User: The target is a MmcQ/YjbR family DNA-binding protein from Bacteroidales: MDLMDCRDYILSLPEVEESQSFDDEVVVYKIGGKWFAVVIFSRGGYLAVKCNPDRAIILRDRYSAITPAWHFNKRHWNDLLVAQLPDEVVKREIRHSYFCVVKKGVVPKSRRCELLVLASEAGIVDDAELFY

The starting design is an antibody Fv: VH: EVQLVESGGGLVKPGGSLRLSCAASGFDSRLHRMHWVRQAPGKGLEWVSSIKVLLGIKYYADSVKGRFTISRDNSGNSLFLQMNSLRVEDTAVYYCARSVSMRVGGRKSLVIDNWGQGTLVTVSS VL: QSVLTQTPSASGTPGQRVTISCSGSRSNFGRLDIYWFQQFPGAAPQLLIYRNDERLSGVPARFSGSKSDTSASLAISGLRSEDEAHYYCAAFDRSRNAEVFGGGTKVTVL

The predicted pose of the binder on its target:
Amino acid sequence: MDLMDCRDYILSLPEVEESQSFDDEVVVYKIGGKWFAVVIFSRGGYLAVKCNPDRAIILRDRYSAITPAWHFNKRHWNDLLVAQLPDEVVKREIRHSYFCVVKKGVVPKSRRCELLVLASEAGIVDDAELFY
Amino acid sequence: EVQLVESGGGLVKPGGSLRLSCAASGFDSRLHRMHWVRQAPGKGLEWVSSIKVLLGIKYYADSVKGRFTISRDNSGNSLFLQMNSLRVEDTAVYYCARSVSMRVGGRKSLVIDNWGQGTLVTVSS
Amino acid sequence: QSVLTQTPSASGTPGQRVTISCSGSRSNFGRLDIYWFQQFPGAAPQLLIYRNDERLSGVPARFSGSKSDTSASLAISGLRSEDEAHYYCAAFDRSRNAEVFGGGTKVTVL
Repeated sequence: MDLMDCRDYILSLPEVEESQSFDDEVVVYKIGGKWFAVVIFSRGGYLAVKCNPDRAIILRDRYSAITPAWHFNKRHWNDLLVAQLPDEVVKREIRHSYFCVVKKGVVPKSRRCELLVLASEAGIVDDAELFY
Repeated sequence: EVQLVESGGGLVKPGGSLRLSCAASGFDSRLHRMHWVRQAPGKGLEWVSSIKVLLGIKYYADSVKGRFTISRDNSGNSLFLQMNSLRVEDTAVYYCARSVSMRVGGRKSLVIDNWGQGTLVTVSS
Repeated sequence: QSVLTQTPSASGTPGQRVTISCSGSRSNFGRLDIYWFQQFPGAAPQLLIYRNDERLSGVPARFSGSKSDTSASLAISGLRSEDEAHYYCAAFDRSRNAEVFGGGTKVTVL
């Protein structure tokens, strides 16, 4: 996948909002007002995504194309070099980030439940048990 | 509503230090180039410093380089200006300001669109 | 360093047209997008005009901007007593990653 393919997939998820910085240097993807995916074009082909901390460590060990995020909390965020990863890995980590933010960041609880129902109706699942 | 609120101004002796704060609300400052601009009493506007907040890329006017440091709140929506080795000529109202990209006919221009009300810094013996 | 130069003052009677000029280095000025601020005594600057001639929403139509390769102008038609303020031209100089301001023009309503 390239970054445009990632954008199309991200925007296919329910209720995603896209925002850009001035000069179009940064593109941010939000759910419920919270950031879950970020492109910084000066990074050169990276997508920053939120990740469970234990999962993040395993992924960085398994894939050289997954590194601690340069501009975000390195415990909770990964940088994905998307062109050097299998497409399904990139899509899975996008979904995982979306659900991390929805389950823990979005308030009130009714909005969280509403988003989870919309995701289920769209056939979108969190592969959080990948490493068990 | 976009708001910028400066604080930390006051009276200080030459050679002293002050730290200014800018609390931003109504927008996410991480997506903006933010500025400090000063105005000496009876004088014009002078750009002091800017930051691309998310990226942490910082710019300074030659008159303050090495003495002033712009920074951001790692977890909040605030901007700071650390002012060291203050001189009498640093006496001014200090404004926090936001830039946006405005599109007309598909072309973008960078514009300061919002200012705080300023905080006064007086450097005097 | 790009320096914008303004005449320091302008005046007119109510109903007249007042024009404020702004210029810079010939080699750089043509590439700049000029914007204009109004500043009342004791207040922060407020944006009036951006990208040379675009009025911000809510700015009266009597304010207009223009730009050539060598200069920019702010015109106030139908001058009113509430227009008495300082006016600054400004630009973002991409080559220096710096905001630049003109020295300001005080408009006096006689």

How does it sit?

Reply: The heavy chain (HC) makes most of the contacts. Numbering sequentially along each chain, HC R30 and L31 rest on target W35, with L31 also reaching S21. HC L54 meets target V26, W35 and F72, and HC L55 meets V26 and I40. HC R33 and K52 lie against F22 in an acidic target loop, whose E25, D24 and D23 form salt bridges with HC K52, HC K108 and light chain (LC) R94, respectively. Every structure and binding outcome here comes from computation, not experiment.

User: How do HC D to E at position 28 and H to S at position 32 look for binding?

Reply: Promising: predicted binding improves, and this mutant becomes the parent. In CDR-H1, the longer E28 settles against target W35, which D28 only grazes, while position 32 still just brushes target F22. HC L31 gains target V28 and a backbone hydrogen bond with F22, and HC K52 takes over the D23 salt bridge from LC R94. Neither change can be credited alone.

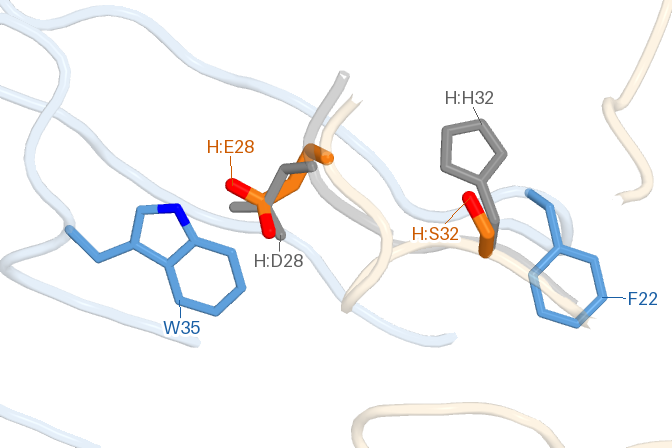
HC D to E at position 28 and H to S at position 32 near target F22 and W35, with old side chains gray, new ones orange and the target blue. Throughout, dashed lines are the polar contacts of just the one model drawn; the text goes by what most predictions agree on, which may be fewer bonds.

User: True or false: HC E to L at position 28, L to A at 31, S to L at 101 and R to K at 103 together strengthen binding.

Reply: False; predicted binding weakens, and the pose shifts. HC position 28 loses target W35, and HC 103 loses its salt bridge with D24. HC A31 merely skims target F41, giving up leucine's contacts, while HC 101 moves from F22 to E25. The loss cannot be pinned on one change.

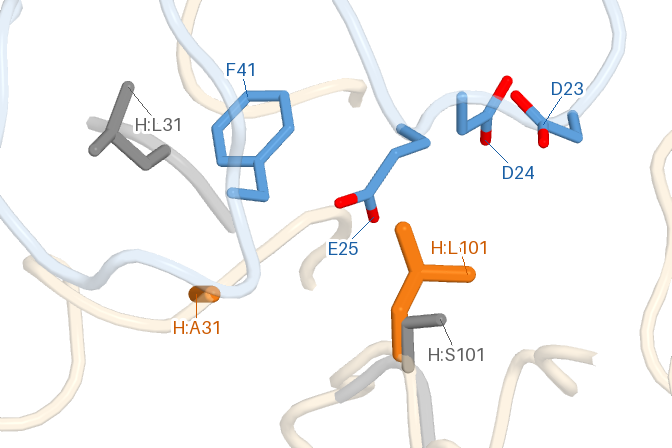
HC L to A at position 31 and S to L at 101 near target D23, D24, E25 and F41, with the parent laid onto the new pose.

User: Does HC L to H at position 31 make a better or a worse binder?

Reply: A far worse one, by prediction, with no reliable pose. The parent's leucine nestles among target S21, V28 and W35, a largely nonpolar strand surface that probably suits a polar ring poorly.

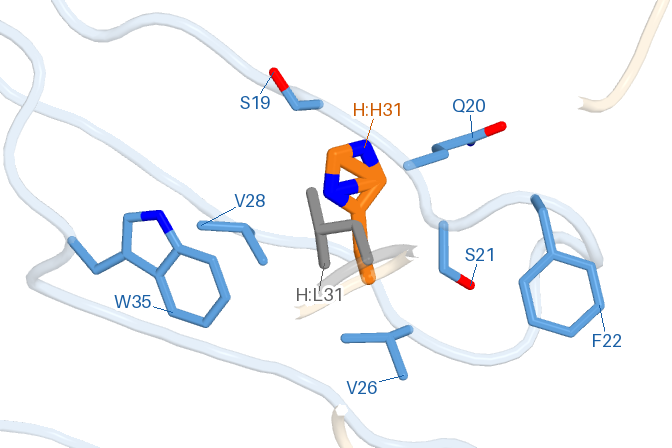
HC L to H at position 31, laid onto the parent's pose near target S21, V28 and W35.

User: Is the binder worse than the parent after HC L to P at position 110?

Reply: No, it is predicted to bind about the same, so the parent stays. This CDR-H3 leucine leans on target F22, whereas proline hardly reaches it. The contacts don't explain why that costs nothing.

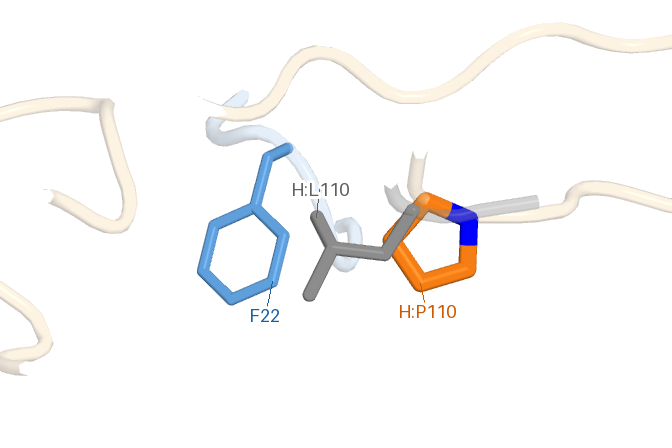
HC L to P at position 110, beside target F22.

User: Say what HC L to F at position 54 does to the interaction.

Reply: It greatly loosens the modelled interaction, leaving no trustworthy pose. This CDR-H2 leucine fits against target V26, W35 and F72. Phenylalanine is also hydrophobic, so its bulk or shape is the likely problem.

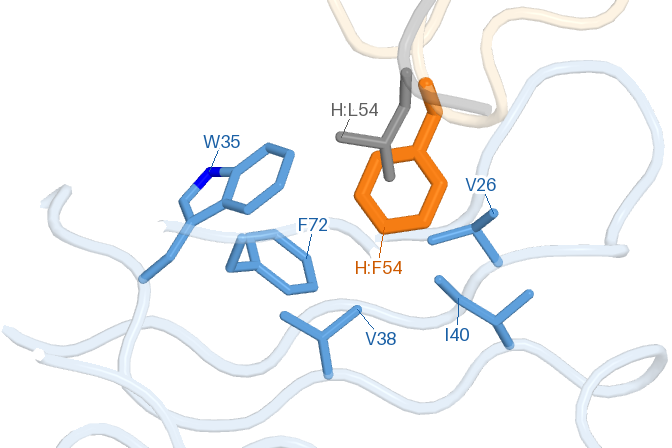
HC L to F at position 54, laid onto the parent's pose near target V26, W35 and F72.

User: Does HC L to I at position 110 improve binding?

Reply: Yes, predicted binding improves, and this becomes the parent. Both side chains rest on target F22. Isoleucine's branching may fit the ring better, though the contacts show no difference.

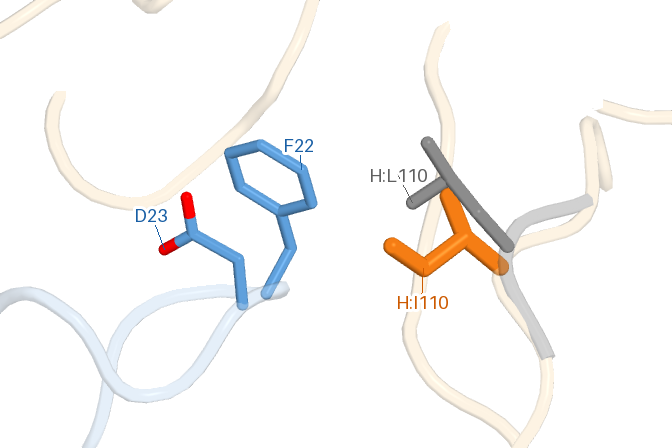
HC L to I at position 110, near target F22 and D23.

User: How do HC R to N at position 33 and L to F at position 55 look?

Reply: Poor; predicted binding deteriorates sharply, and the pose is unresolved. In the parent, HC R33 lies against target F22, and HC L55 against I40 and H71. Asparagine may be too short, phenylalanine too bulky, or both.

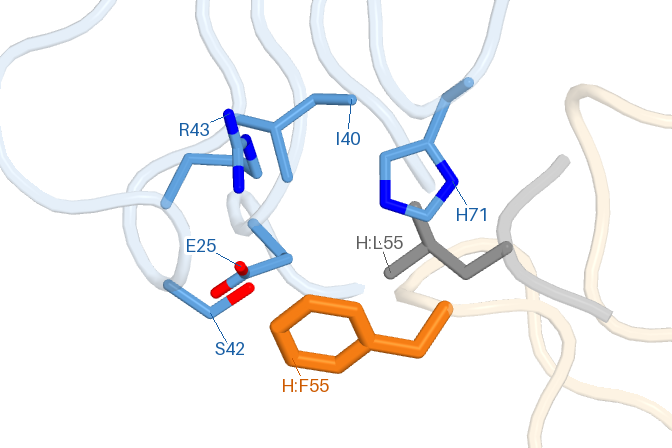
HC L to F at position 55, laid onto the parent's pose near target I40 and H71.

User: True or false: HC R to T at position 30 with R to N at position 33 strengthens binding.

Reply: False; computed binding is much weaker, with no dependable pose. The parent's arginines lay their long side chains on target W35 and F22, respectively. Both mutants carrying HC N33 fare badly, which casts suspicion on it without isolating it.

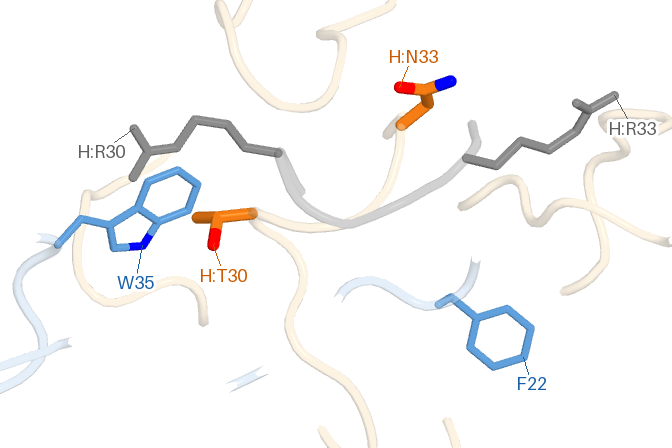
HC R to T at position 30 and R to N at 33, near target F22 and W35.

User: Is the binder better or worse with HC E to D at position 28 and S to T at position 101?

Reply: Worse, by prediction. HC D28 keeps the parent's hydrogen bond to target W35 but no longer lies against the ring. HC T101 trades serine's packing on target F22 for a hydrogen bond to its backbone. Lost packing at either site may be responsible.

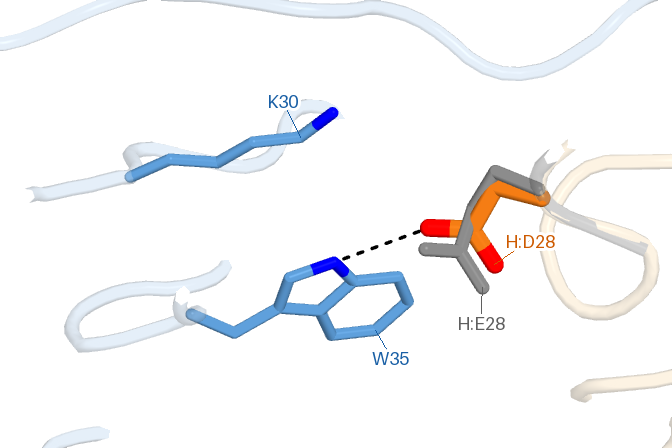
HC E to D at position 28, near target K30 and W35.

User: Is it worse than the parent after HC L to I at position 31 and I to N at position 110?

Reply: Yes, it is expected to bind far worse, and no convincing pose emerges. The parent's HC L31 touches target S21, V26, V28 and W35, and HC I110 covers F22. Altered branching at the first site or polarity at the second could spoil that fit.

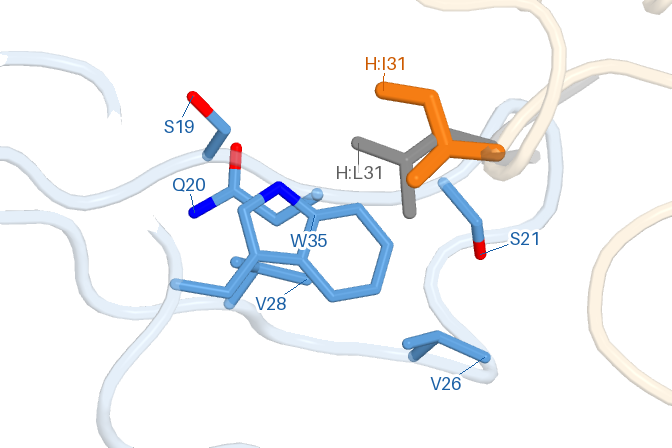
HC L to I at position 31, laid onto the parent's pose near target S21, V26, V28 and W35.

User: Say what HC R to G at position 30 and S to G at position 101 do to the interaction.

Reply: They tighten the predicted interaction, giving a new parent. HC G30 lets go of target W35, HC G101 only grazes F22, and HC L31 loses V26. In exchange, HC E28 gains a salt bridge with target K30, HC K108 a hydrogen bond to the S21 backbone, and HC I110 contact with D23. The glycines may let both binder loops settle more favorably.

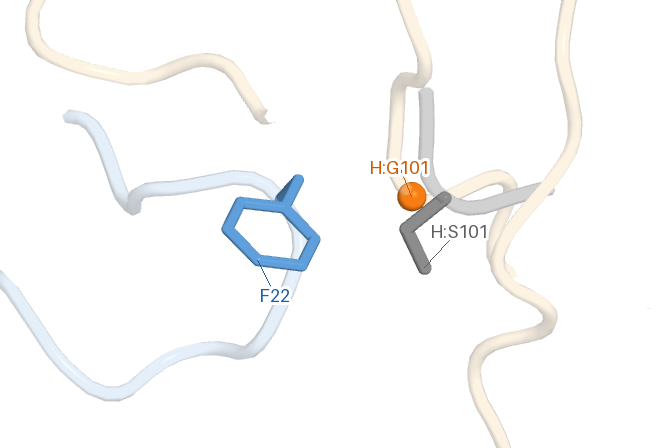
HC S to G at position 101, beside target F22.

User: Do HC R to Q at position 33, K to P at 58, M to L at 102 and D to R at 113 improve binding?

Reply: Yes, modelled binding improves, and all four carry forward. HC Q33 rests on target F22 as arginine does, so that contact apparently needs no positive charge. The other three positions make no lasting target contact before or after, leaving the gain unexplained.

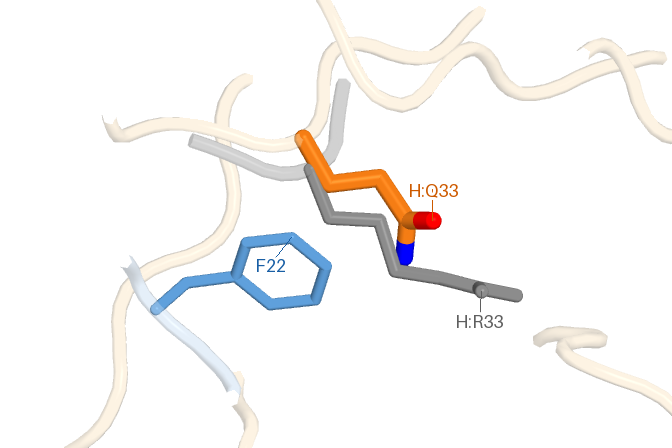
HC R to Q at position 33, beside target F22.

User: How does HC K to G at position 52 look for binding?

Reply: Poor; predicted binding falls steeply, with no credible pose. This CDR-H2 lysine lays its hydrocarbon stem on target F22 and pairs its charged tip with D23. Glycine can do neither, and may also loosen the loop.

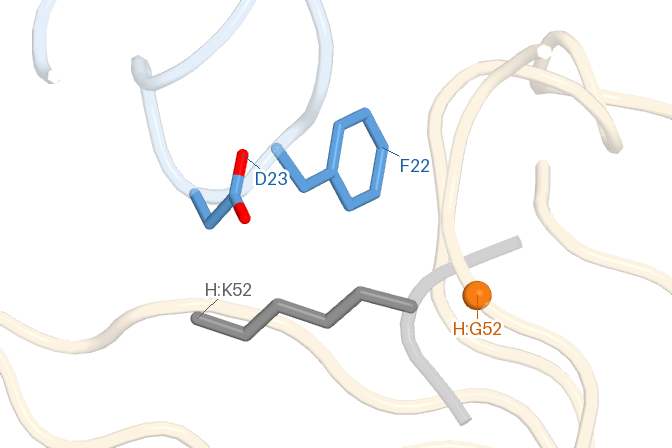
HC K to G at position 52, near target F22 and D23.

User: True or false: HC L to I at position 31 with I to L at position 110 strengthens binding.

Reply: False; it is predicted to be far weaker. HC I31 keeps target S21, W35 and the backbone bond with F22, but loses Q20 and V28. HC L110 retains F22 and D23. The lost contacts point toward position 31, although leucine at 110, already less favored than isoleucine, probably contributes.

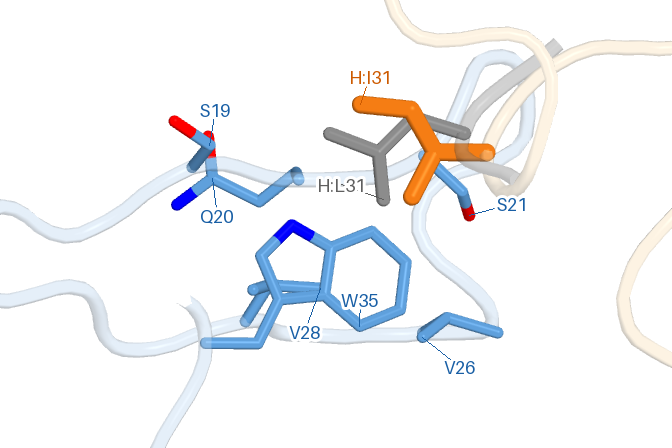
HC L to I at position 31, near target Q20, S21, V28 and W35.

User: Do HC G to M at position 30, L to M at 54, L to N at 55 and K to N at 108 make a better or a worse binder?

Reply: A much worse one, as modelled. HC M30 gains packing on target W35, and HC M54 keeps leucine's partners. However, HC N55 loses target I40 and scarcely reaches H71, while HC N108 loses the D24 salt bridge, the S21 backbone bond and packing on F22. HC L31 also loses target Q20. The changes at 55 and 108 seem the likeliest causes, but neither is isolated.

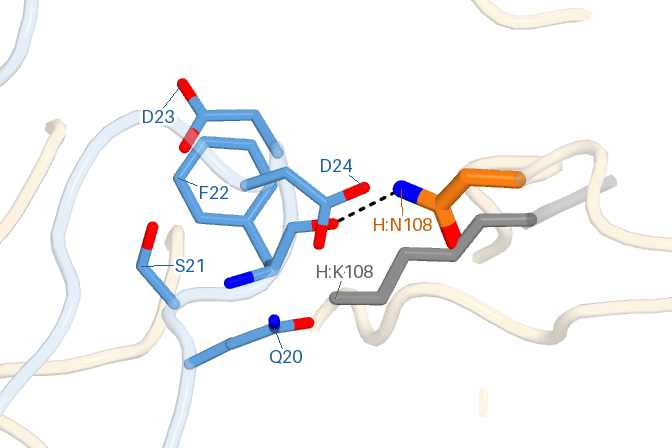
HC K to N at position 108, near target S21, F22 and D24.

User: Is the binder worse than the parent after HC E to A at position 28?

Reply: Yes, far worse in the prediction, with no settled pose. Glutamate forms a salt bridge with target K30 and a hydrogen bond to W35. Alanine offers neither, suggesting that these polar links anchor CDR-H1.

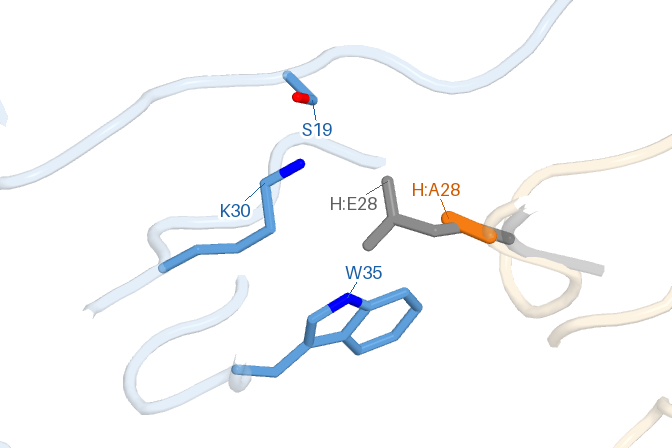
HC E to A at position 28, laid onto the parent's pose near target S19, K30 and W35.

User: Say what HC K to R at position 52 and L to F at position 55 do to the interaction.

Reply: They loosen the computed interaction. HC R52 keeps target F22 and the D23 salt bridge, and HC F55 adds V26 to I40 and H71. The contacts don't explain the decline, though larger side chains may strain the fit.

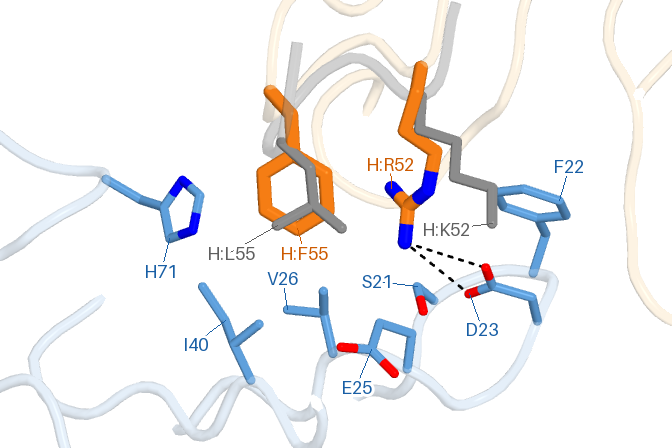
HC K to R at position 52 and L to F at 55, near target F22, D23, V26, I40 and H71.

User: Which design comes out best?

Reply: The mutant that introduces HC Q33, P58, L102 and R113, which also inherits HC E28, G30, S32, G101 and I110 and leaves LC unchanged. Its interface is confidently modelled, and it is predicted to bind far better than the start.

Its sequence is: VH: EVQLVESGGGLVKPGGSLRLSCAASGFESGLSQMHWVRQAPGKGLEWVSSIKVLLGIPYYADSVKGRFTISRDNSGNSLFLQMNSLRVEDTAVYYCARSVGLRVGGRKSIVIRNWGQGTLVTVSS VL: QSVLTQTPSASGTPGQRVTISCSGSRSNFGRLDIYWFQQFPGAAPQLLIYRNDERLSGVPARFSGSKSDTSASLAISGLRSEDEAHYYCAAFDRSRNAEVFGGGTKVTVL

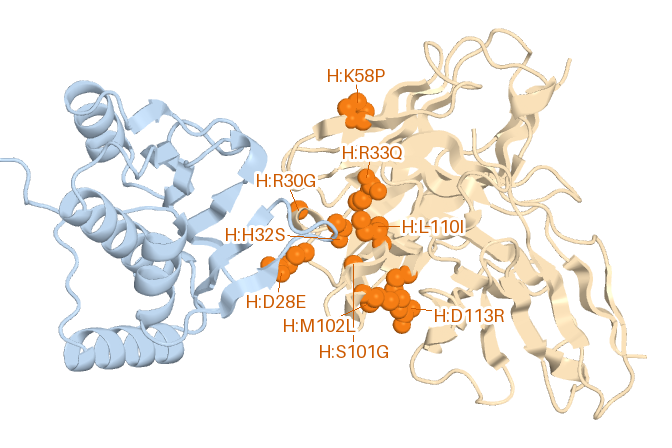
The whole final complex, with the target pale blue, the binder pale orange and side chains that differ from the start as orange spheres.

User: What does this target want from a binder?

Reply: The predictions favor leucines at HC 31, 54 and 55, covering the nonpolar surface around target V26, V28, W35, I40 and F72, with glutamate at HC 28 reaching K30 and W35. At the target's acidic loop, they favor positive side chains: HC K52 for D23, and HC R103 and K108 for D24. Target F22 is best surrounded by those lysines, isoleucine at HC 110 and a long side chain such as glutamine at HC 33. Glycines at HC 30 and 101 help as a pair.

They argue against stripping the side chain from HC 28 or 52, and against histidine at HC 31 or phenylalanine at HC 54. Less certainly, since these appear only alongside other changes, they disfavor alanine or isoleucine at HC 31, phenylalanine at HC 55 and asparagine at HC 33, 55, 108 or 110.